# A notebook on the arginine-centred face of HicA

A strand arginine is the most distinctive feature of this site. It offers both positive charge and a long, flat side chain, and it sits among acidic, basic and greasy neighbours. The target is HicA from Campylobacterales, the toxin of a toxin–antitoxin pair. The binder is an antibody Fv, with heavy chain HC and light chain LC. Every structure and every verdict below is a computed prediction, not a laboratory measurement, so real binding remains unknown. Residues are numbered sequentially along each chain.

Target, HicA: MASKDKLLKRIQNNPKAVSFADLQKLLEYNGFVLDRVKGSHHTFYKGDITFTIPYRKPVKEIYVKIALKFIQGDNQ

Starting design, the first incumbent: VH: EVKLDETGGGLVQPGRPMKLSCVASGFSYFLPEMNWVRQSPEKGLEWVAQIYSYTADYETYYSDSVKGRFTISRDDSKSSVYLQMNNLRAEDMGIYYCTSRRARGSYWGQGTLVTVSA VL: DVVMTQTPLSLPVSLGDQASISCRSSQSLVLSNGDNLLHWYLQKPGQSPKLLIYKASNRASGVPDRFSGSGSGTDFTLKISRVEAEDLGVYFCSQDKTHPITFGGGTKLEIK

The predicted pose of the binder on its target:
């Protein structure tokens, strides 16, 4: 199992205990690029998708779920 | 294609309120972070306010010159952003632009003129 | 606040000349990943600003290759290799690394 697949599975199984570094790594594995950082607010993009997530320890579950949606946001 | 259309400007007396609106179209997924920027001969381009999208809890920021007087808001169901301007002053006069910066693009409306008569 | 200082204020040129515009920031605009959050805009008469260069050196879509940006940290330059009539207007630099977002005072490119 590739390391990015293991990371995805870990985050999906426990979205309440995700570090920002792991979430960023997952986004980057899926083709997202960090565009800018203002304070805690990190803005990522892939194609036409652009979104901002605040840094936290751990990342709020809702932000993890949003990021997972955008990773599958090859979806429609 | 992304388009931003500002409305609501006009002539207003000092101390009075005015509300600006911006309607957005052409964003593929959701309306991202949005800003108001104003332009005057004296101060050039001046950032006024910002509102993040739902992904960052709609958090807002204001320039010190407008903090406490202006309120930025949005209604994603209408793809709209608003600027409520209270207690307007002569120094608030200018063209107000609704703007958004994506990673490789920056989108500006045509602007709406706010004139504050002394 | 990050102060953005442009020079010159006015830049008279002949068509076909090279033009060069400087922007200096009071603080570094470099992110940890090496990107510089410095952008260049052109405002033609009667129009809103339009993005030319993002992140110091990347041309926005549809921008001719006669426009180039360079610099890092606090010192940035916009060059136009062969000025055309459609290039006339006011050029602004801007940073969006920190709140408040700030702009340079502008450089007016005009025919002498």
């Amino acid at each position: 199992m590739a390391s990015k697949d293991k990371l995805l599975k870990r985050i999906q199984n426990n979205p309440k205990a995700v570090s920002f570094a792991d979430l960023q790594k997952l986004l980057e594995y899926n083709g997202f690029v960090l565009d800018r950082v203002k304070g805690s607010h990190h803005t990522f993009y892939k194609g036409d998708i652009t979104f901002t997530i605040p840094y936290r320890k751990p990342v709020k579950e809702i932000y993890v779920k949003i990021a997972l949606k955008f990773i599958q946001g090859d979806n429609q | 294609e992304v388009k931003l259309d500002e409305t609501g400007g006009g002539l207003v007396q000092p101390g009075r309120p005015m509300k600006l609106s911006c309607v957005a179209s052409g964003f593929s997924y959701f309306l991202p972070e949005m800003n108001w920027v104003r332009q005057s001969p004296e101060k050039g381009l001046e950032w006024v306010a910002q509102i993040y999208s739902y992904t960052a809890d709609y958090e807002t920021y204001y320039s010190d010159s407008v903090k406490g007087r202006f309120t930025i808001s949005r209604d994603d169901s209408k793809s709209s952003v608003y600027l409520q301007m209270n207690n307007l002053r002569a120094e608030d006069m200018g063209i107000y632009y609704c703007t958004s910066r994506r990673a490789r693009g920056s989108y500006w409306g045509q602007g709406t003129l706010v004139t504050v008569s002394a | 606040d990050v102060v953005m200082t442009q020079t010159p204020l006015s830049l008279p040129v002949s068509l076909g000349d090279q033009a060069s515009i400087s922007c200096r920031s009071s603080q570094s605009l470099v992110l940890s990943n090496g990107d510089n959050l410095l952008h260049w805009y052109l405002q033609k008469p009667g129009q809103s600003p339009k993005l030319l260069i993002y992140k110091a050196s990347n041309r926005a879509s549809g921008v001719p290759d006669r426009f180039s940006g360079s610099g890092s940290g606090t010192d940035f330059t916009l060059k136009i290799s062969r000025v055309e009539a459609e290039d006339l207007g006011v050029y602004f630099c801007s940073q969006d690394k920190t709140h408040p977002i700030t702009f340079g005072g502008g450089t007016k490119l005009e025919i002498k």

## The starting interface

The arginine is HicA Arg36. In the starting model, HC Glu33 forms salt bridges with it and with HicA Lys38, while LC Leu31 and LC Leu37 pack against it. Next door, HicA Asp35 pairs with HC Arg101 and LC Lys55. CDR-H2 reaches from HicA His41 and Thr52 towards the helix that carries Ile62, Tyr63 and Ile66.

## Strand and helix under CDR-H1 and CDR-H2

The first variant combines HC Ser28 to Lys, HC Tyr52 to Phe and LC His99 to Ile. Ser28 only grazes HicA Asp48, Tyr52 packs against HicA His41 and Thr52, and His99 rests on HicA Lys38. The variant underperforms the incumbent in silico by a wide margin, and the incumbent stays. The model offers no pose reliable enough to show new contacts. Losing the polar hydroxyl of Tyr52 may matter, but the three mutations cannot be separated.

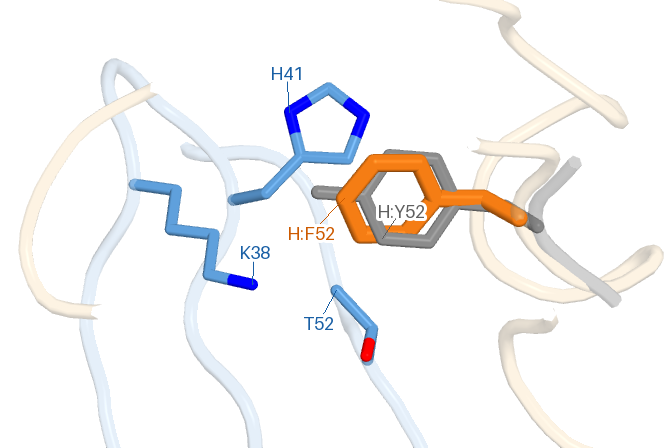
Close-up of HC Tyr52 to Phe, old side chain gray and new one orange, with HicA Lys38, His41 and Thr52 in blue. Only one of the repeated predictions is pictured each time, with dashes for its possible hydrogen bonds; only those that persist from model to model count as bonds in the text.

The next variant carries HC Tyr54 to Asn, HC Asp57 to Val and HC Arg104 to Pro. Tyr54 packs on HicA Ile66; Asp57 forms a salt bridge with HicA Lys60 and also hydrogen-bonds to and packs on HicA Tyr63; Arg104 skims HicA Tyr45. Again the variant falls far short of the incumbent in silico, which is kept. No trustworthy pose emerges. One plausible factor is that valine has no charge to pair with Lys60.

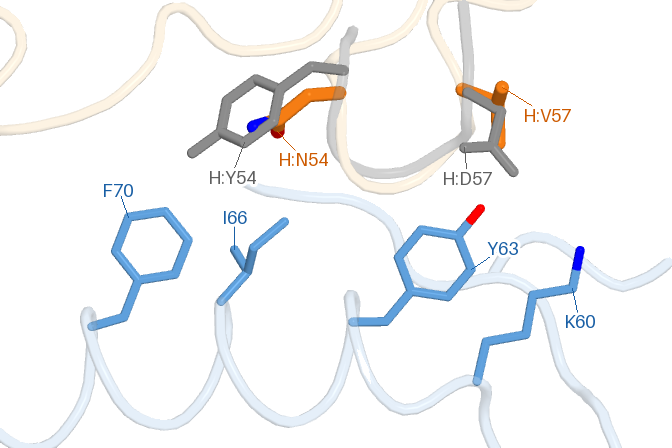
Close-up of HC Asp57 to Val and HC Tyr54 to Asn, with HicA Lys60, Tyr63, Ile66 and Phe70.

Now HC Tyr54 to Ile is paired with HC Arg102 to Ser. Tyr54 covers HicA Ile66, while the Arg102 side chain forms a salt bridge with HicA Asp48 and a hydrogen bond to its backbone. In silico the variant performs on a par with the incumbent, so nothing is carried forward. Ile54 packs on HicA Ile62 instead, and Ser102 merely brushes HicA Arg36 and Thr50. HC Glu33 trades its Lys38 salt bridge for a hydrogen bond to HicA Thr52, and HC Gln50 loses its hydrogen bond to Lys38. HC Phe30 gains HicA Ile66 and HC Asp57 packs on Lys60, so gains and losses may roughly cancel.

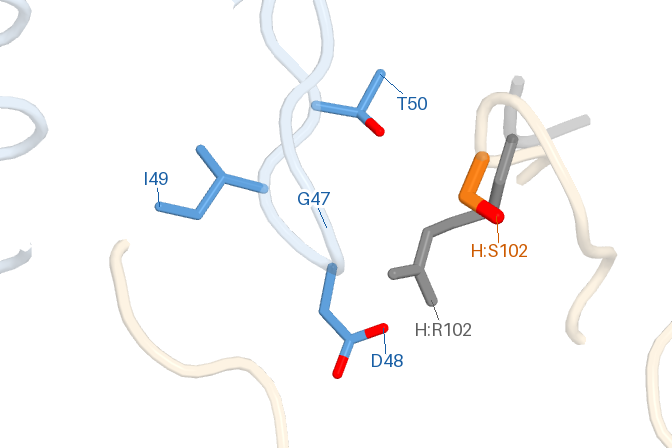
Close-up of HC Arg102 to Ser, with HicA Gly47, Asp48, Ile49 and Thr50.

Another variant joins HC Tyr52 to Ser with HC Thr55 to Gln. Tyr52 lies on HicA His41 and Thr52; the Thr55 side chain hydrogen-bonds to the backbone of HicA Thr52, and the residue packs on HicA Ile66. Far weaker predicted performance follows, and the incumbent holds its place. There is no dependable pose to read. Serine gives up the aromatic surface of Tyr52, which may be part of the cost.

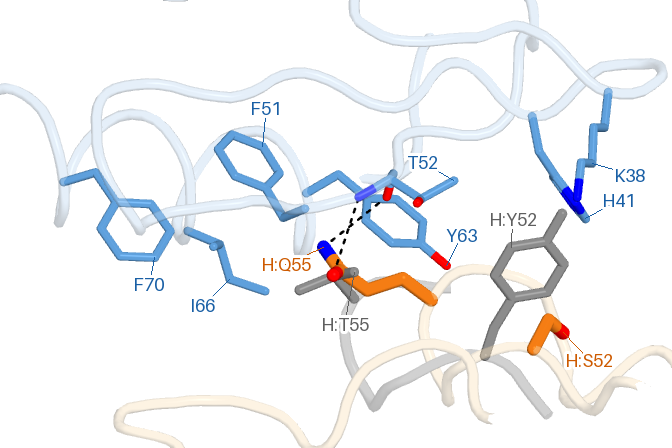
Close-up of HC Thr55 to Gln and HC Tyr52 to Ser, with HicA Lys38, His41, Phe51, Thr52, Tyr63, Ile66 and Phe70.

HC Tyr29 to Asp comes with LC Asp96 to Gln. Tyr29 packs on HicA Asp48 and Ile49, and Asp96 lies at the fringe of HicA Arg36 and Lys38. This variant, too, underperforms heavily in silico and is set aside, without a usable pose. Charge offers a tentative reason: one mutation puts an acid near Asp48, and the other removes an acid near two basic residues.

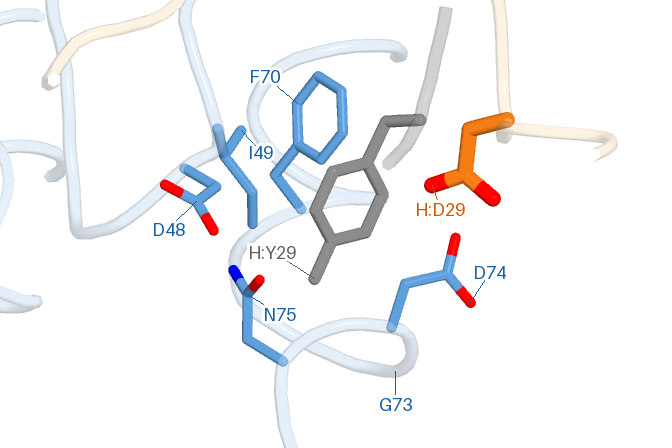
Close-up of HC Tyr29 to Asp, with HicA Asp48, Ile49, Phe70, Gly73, Asp74 and Asn75.

## Around Arg36 and the tip of CDR-H3

Here HC Arg101 to Ser is combined with LC Leu31 to Ile. Arg101 forms a salt bridge with HicA Asp35, uses its backbone to hydrogen-bond to HicA Arg36, and packs on that arginine despite the like charge. Leu31 also packs on Arg36. The variant underperforms in silico, plainly but not drastically, and the incumbent remains. Ser101 keeps the backbone hydrogen bond, and Ile31 keeps its packing. The LC Asn33 side chain gains a hydrogen bond to the backbone of HicA Leu34, while HC Gln50 loses Lys38. Serine's missing link to Asp35 may explain some of the drop.

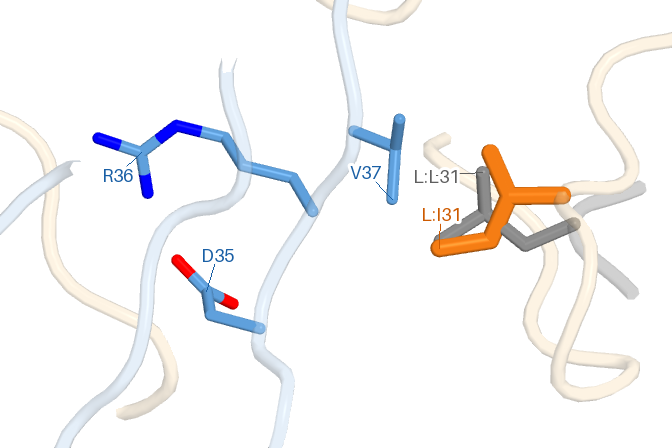
Close-up of LC Leu31 to Ile, with HicA Asp35, Arg36 and Val37.

Three heavy-chain mutations follow: Tyr52 to Gly, Ala103 to Pro and Arg104 to Tyr. Tyr52 packs on HicA His41 and Thr52, Ala103 on HicA Asp35 and Tyr45, and Arg104 just grazes Tyr45. By a wide margin, the incumbent outperforms this variant in silico and is retained. The pose is too uncertain to interpret. Glycine has no side chain to cover His41 and Thr52, a possible contributor.

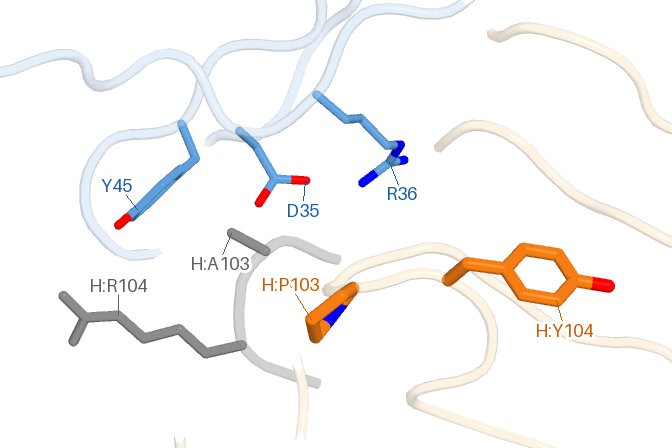
Close-up of HC Ala103 to Pro and HC Arg104 to Tyr, laid onto the earlier design's pose, with HicA Asp35, Arg36 and Tyr45.

A variant with HC Arg104 to Lys and LC Leu37 to Asp starts from a light touch on HicA Tyr45 by Arg104 and packing on HicA Arg36 by Leu37. It outperforms the incumbent in silico and takes its place, with both mutations carried forward. Lys104 packs on Tyr45, whereas LC Asp37 makes no steady contact. LC Asp96 gains a salt bridge with HicA Lys38, but HC Glu33 and HC Gln50 lose their Lys38 contacts and HC Arg101 loses its salt bridge with Asp35. These contacts do not clearly explain the improvement.

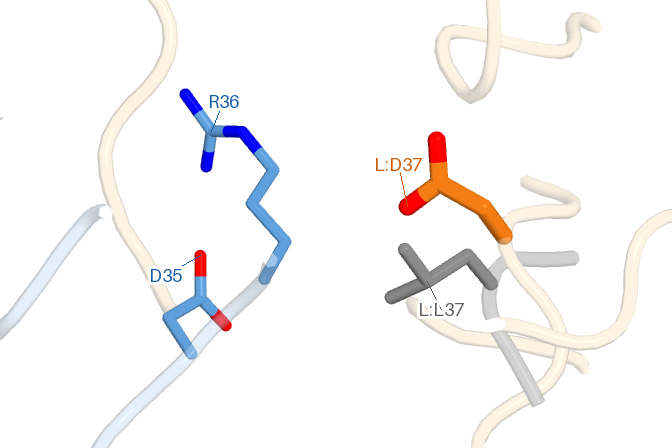
Close-up of LC Leu37 to Asp, with HicA Asp35 and Arg36.

## The hydrophobic helix side and its rim

HC Phe30 to Trp is tried with LC Thr98 to Gln. Phe30 packs on HicA Phe51 and Phe70; Thr98 barely reaches HicA Lys38. The result underperforms the incumbent in silico, which is unchanged. Trp30 keeps Phe70 but exchanges Phe51 for HicA Ile66, and Gln98 still only grazes Lys38. HC Tyr54 adds HicA Ile62, and the HC Thr55 backbone hydrogen-bonds to HicA Tyr63. Tryptophan's extra bulk may fit less well, though the contacts leave this open.

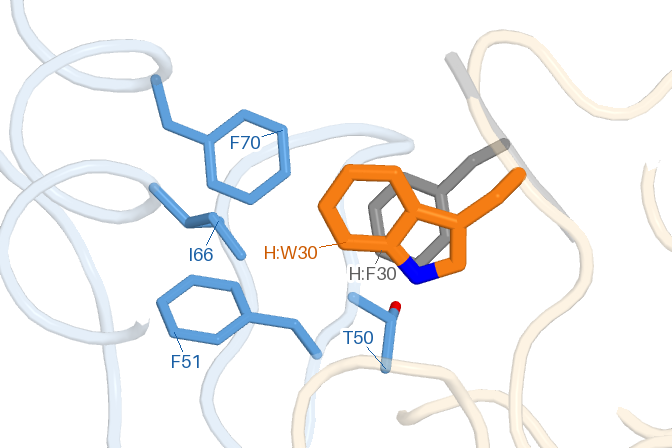
Close-up of HC Phe30 to Trp, with HicA Thr50, Phe51, Ile66 and Phe70.

Next come HC Tyr29 to Asp, HC Tyr54 to Phe and HC Arg102 to Tyr. In the incumbent, Tyr29 has no steady contact, Tyr54 packs on HicA Ile66, and the Arg102 side chain hydrogen-bonds to the backbone of HicA Asp48. The variant lags far behind in silico, leaving the incumbent in place. Asp29 packs on HicA Phe70, Phe54 keeps Ile66, and Tyr102 packs on Asp48 and HicA Thr50. HC Arg101 even regains its Asp35 salt bridge, but HC Thr55 loses Ile66. Less positive and more negative charge near Asp48 may hurt, although the earlier tie with Ser102 warns against blaming the lost arginine alone.

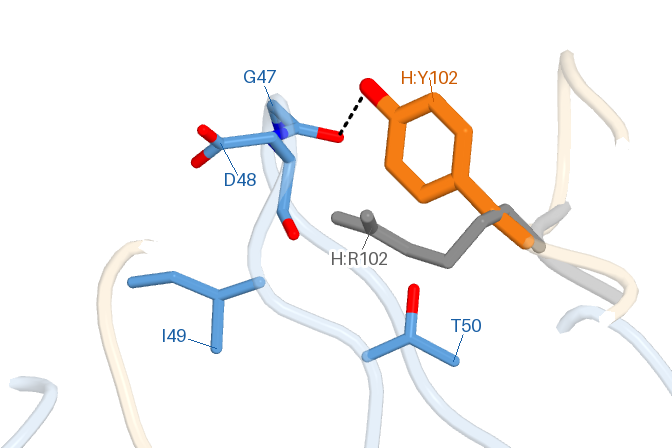
Close-up of HC Arg102 to Tyr, with HicA Gly47, Asp48, Ile49 and Thr50.

HC Ala56 to Ile and LC Ile101 to Trp replace a residue packed on HicA Pro54 and one that faintly touches HicA Lys38. Predicted performance drops sharply, and the incumbent survives. Ile56 spreads over HicA His41, Thr52, Pro54 and Tyr63, but HC Asp57 loses both its salt bridge with Lys60 and its hydrogen bond to Tyr63. LC Trp101 finds no steady contact. The larger side chain at HC 56 may disturb its neighbour Asp57.

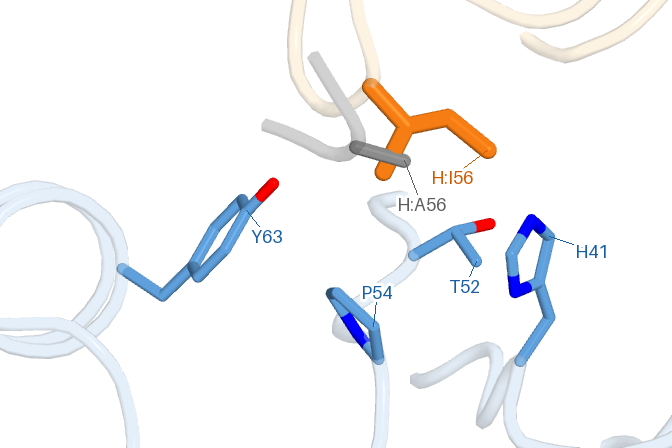
Close-up of HC Ala56 to Ile, with HicA His41, Thr52, Pro54 and Tyr63.

In the following variant, HC Tyr54 to Asp accompanies LC Asn33 to Ser. Tyr54 packs on HicA Ile66, and Asn33 brushes HicA Leu34 and Asp35. The pair underperforms the incumbent in silico by a large margin and is dropped. Asp54 only grazes Tyr63 and Ile66, Ser33 only grazes Asp35, and LC Lys55 loses its packing on Asp35. A charged aspartate is probably a poor partner for greasy Ile66.

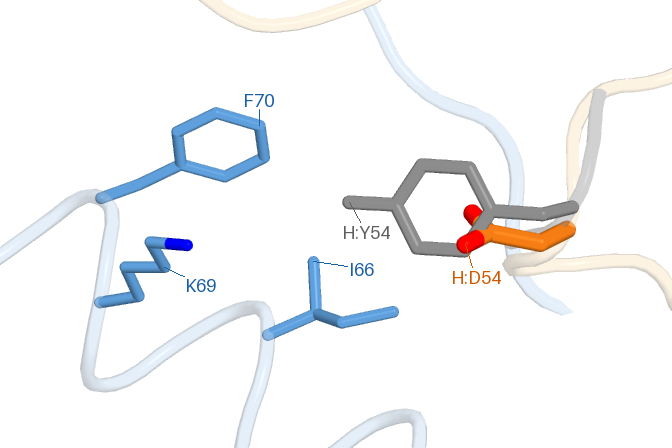
Close-up of HC Tyr54 to Asp, with HicA Ile66, Lys69 and Phe70.

## The charged centre and both chains

This variant brings together HC Tyr54 to Val, HC Arg101 to Tyr and LC Ser32 to Ala. Tyr54 packs on HicA Ile66, Arg101 on HicA Arg36 despite the like charge, and Ser32 barely meets HicA Val37. It outperforms the incumbent in silico and replaces it, carrying all three mutations forward. Tyr101 hydrogen-bonds to HicA Asp35 and packs on Arg36, Thr43 and Thr50. Val54 keeps Ile66; LC Ala32 has no steady contact. The HC Ala103 backbone gains a hydrogen bond to Thr50, while LC Lys55 loses some of its hold on Asp35. An aromatic residue without positive charge may suit Arg36 better, but no single mutation is isolated.

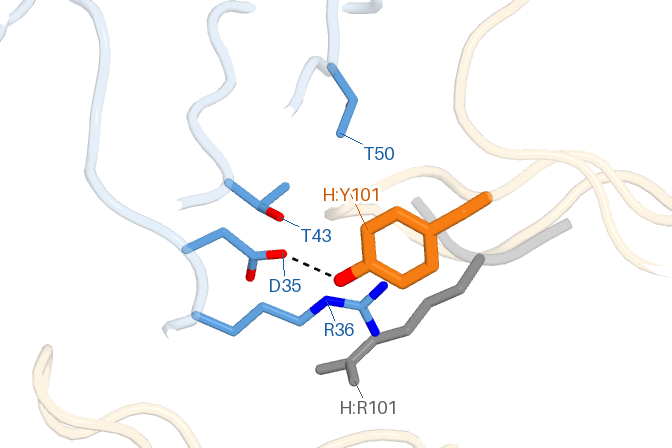
Close-up of HC Arg101 to Tyr, with HicA Asp35, Arg36, Thr43 and Thr50.

HC Tyr101 to Arg, HC Lys104 to Ser and LC Asp37 to Phe are now combined. Tyr101 holds Asp35, Arg36, Thr43 and Thr50 as just described, Lys104 packs on HicA Tyr45, and Asp37 has no steady contact. The variant does far worse in silico, so the incumbent stands. Arg101 sits close to like-charged Arg36, Ser104 touches nothing steadily, and LC Phe37 packs on Asp35 and Arg36. Hydrogen bonds from HC Ala103, LC Asn33 and LC Asp96 also disappear. Renewed charge repulsion at Arg36 is a reasonable suspect.

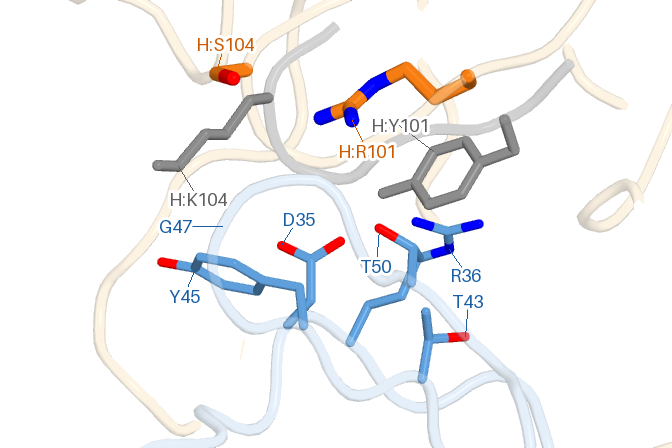
Close-up of HC Tyr101 to Arg and HC Lys104 to Ser, with HicA Asp35, Arg36, Thr43, Tyr45, Gly47 and Thr50.

A further variant has HC Glu33 to Lys, LC Asn33 to Phe and LC Asp96 to Asn. Glu33 forms a salt bridge with HicA Arg36, and the Asn33 side chain hydrogen-bonds to the backbone of HicA Leu34. Asp96 forms salt bridges with Arg36 and HicA Lys38, and its backbone hydrogen-bonds to both. In silico the variant is much the weaker, and the incumbent is kept. Its pose cannot be trusted. Reversing one negative charge and neutralizing another beside Arg36 probably costs favourable pairing.

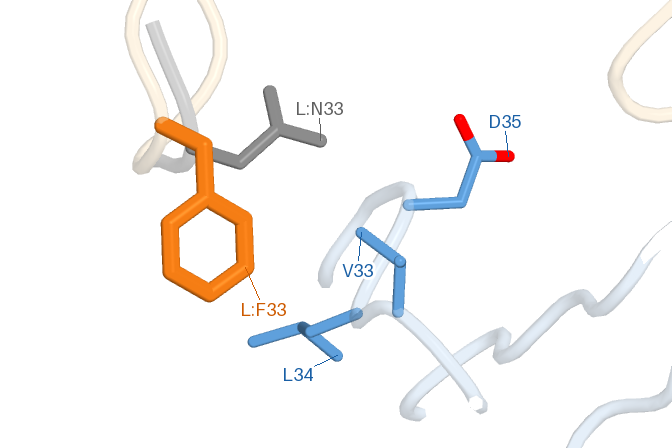
Close-up of LC Asn33 to Phe, laid onto the earlier design's pose, with HicA Val33, Leu34 and Asp35.

HC Glu33 to Trp, HC Val54 to Leu and LC Asp96 to Ser revisit the same acids, with Val54 packed on HicA Ile66. Once more the incumbent outperforms the variant in silico by a wide margin and remains. Trp33 packs on Arg36 and Leu54 keeps Ile66. Ser96 hydrogen-bonds to Arg36 through backbone and side chain, but loses Lys38. LC Asp37 gains a salt bridge with Arg36, evidently without rescuing the variant. Removing two acids from a basic patch is the likeliest problem.

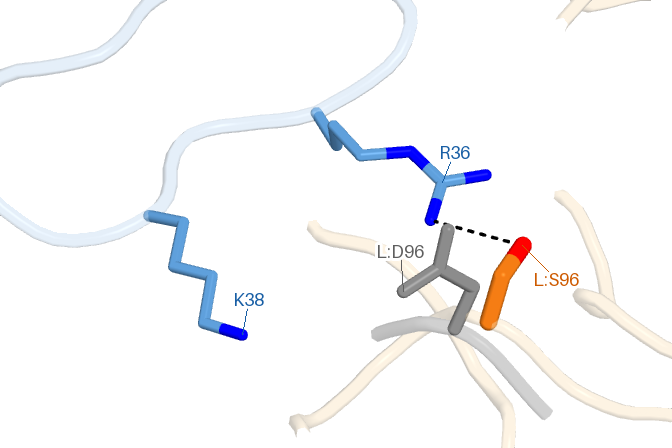
Close-up of LC Asp96 to Ser, with HicA Arg36 and Lys38.

HC Tyr101 to Ser is joined by LC Leu31 to Met and LC Lys55 to Arg. Tyr101 engages Asp35, Arg36, Thr43 and Thr50; Leu31 packs on Arg36; Lys55 forms a salt bridge with Asp35. The variant underperforms in silico, though less severely than many, and the incumbent is not replaced. Ser101 just grazes Thr50, and Met31 still packs on Arg36. Arg55 keeps its salt bridge but lies near like-charged Arg36. HC Glu33 also loses its Arg36 salt bridge. Serine's lack of aromatic surface may contribute.

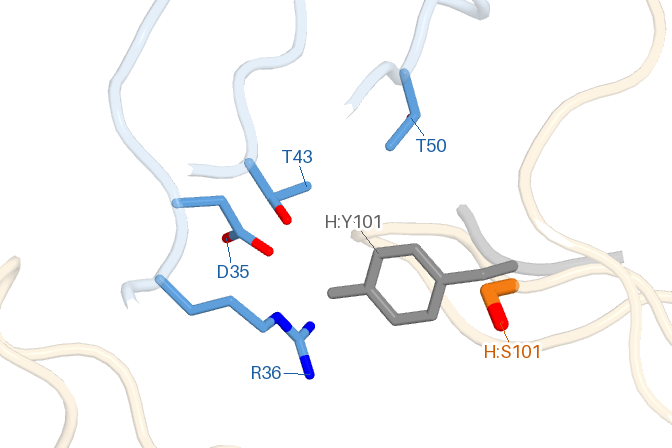
Close-up of HC Tyr101 to Ser, with HicA Asp35, Arg36, Thr43 and Thr50.

## The assembled interface

The best design is the incumbent carrying HC Tyr54 to Val, Arg101 to Tyr and Arg104 to Lys, with LC Ser32 to Ala and Leu37 to Asp. It outperforms the starting design in silico by a wide margin, with moderate confidence in its modelled interface.

Best design: VH: EVKLDETGGGLVQPGRPMKLSCVASGFSYFLPEMNWVRQSPEKGLEWVAQIYSVTADYETYYSDSVKGRFTISRDDSKSSVYLQMNNLRAEDMGIYYCTSYRAKGSYWGQGTLVTVSA VL: DVVMTQTPLSLPVSLGDQASISCRSSQSLVLANGDNDLHWYLQKPGQSPKLLIYKASNRASGVPDRFSGSGSGTDFTLKISRVEAEDLGVYFCSQDKTHPITFGGGTKLEIK

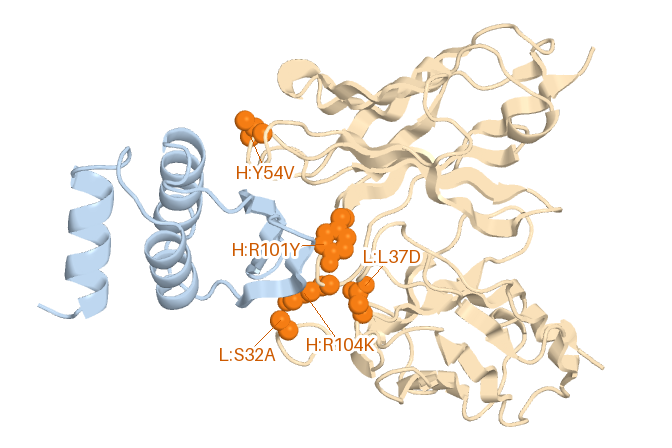
The whole final complex, HicA pale blue and binder pale orange, with side chains that differ from the start as orange spheres.

## What this target wants from a binder

The predictions favor acids around HicA Arg36 and Lys38: HC Glu33 and LC Asp96. Every variant replacing either does far worse, though always alongside other mutations. At HC 101, they favor tyrosine, which can reach Asp35 and lie on Arg36; serine and a return to arginine both accompany losses.

On the CDR-H2 side, keep HC Tyr52 over His41 and Thr52, and HC Asp57 for Lys60 and Tyr63. HC 54 faces Ile66 and calls for a compact hydrophobic side chain: valine appears in an improved design and isoleucine in a tie, while aspartate and asparagine appear only in poor ones. Leucine and phenylalanine keep the Ile66 contact yet also fall in poor variants, so contact alone is no guarantee.

Lysine at HC 104 is favored beside Tyr45, and asparagine at LC 33 beside Leu34. HC Arg102 suits Asp48, but the tie with serine makes its importance uncertain. Avoid an acid at HC 29, near Asp48, and added bulk at HC 56. Since almost every lesson comes from combined mutations, each is best treated as a hypothesis to test singly.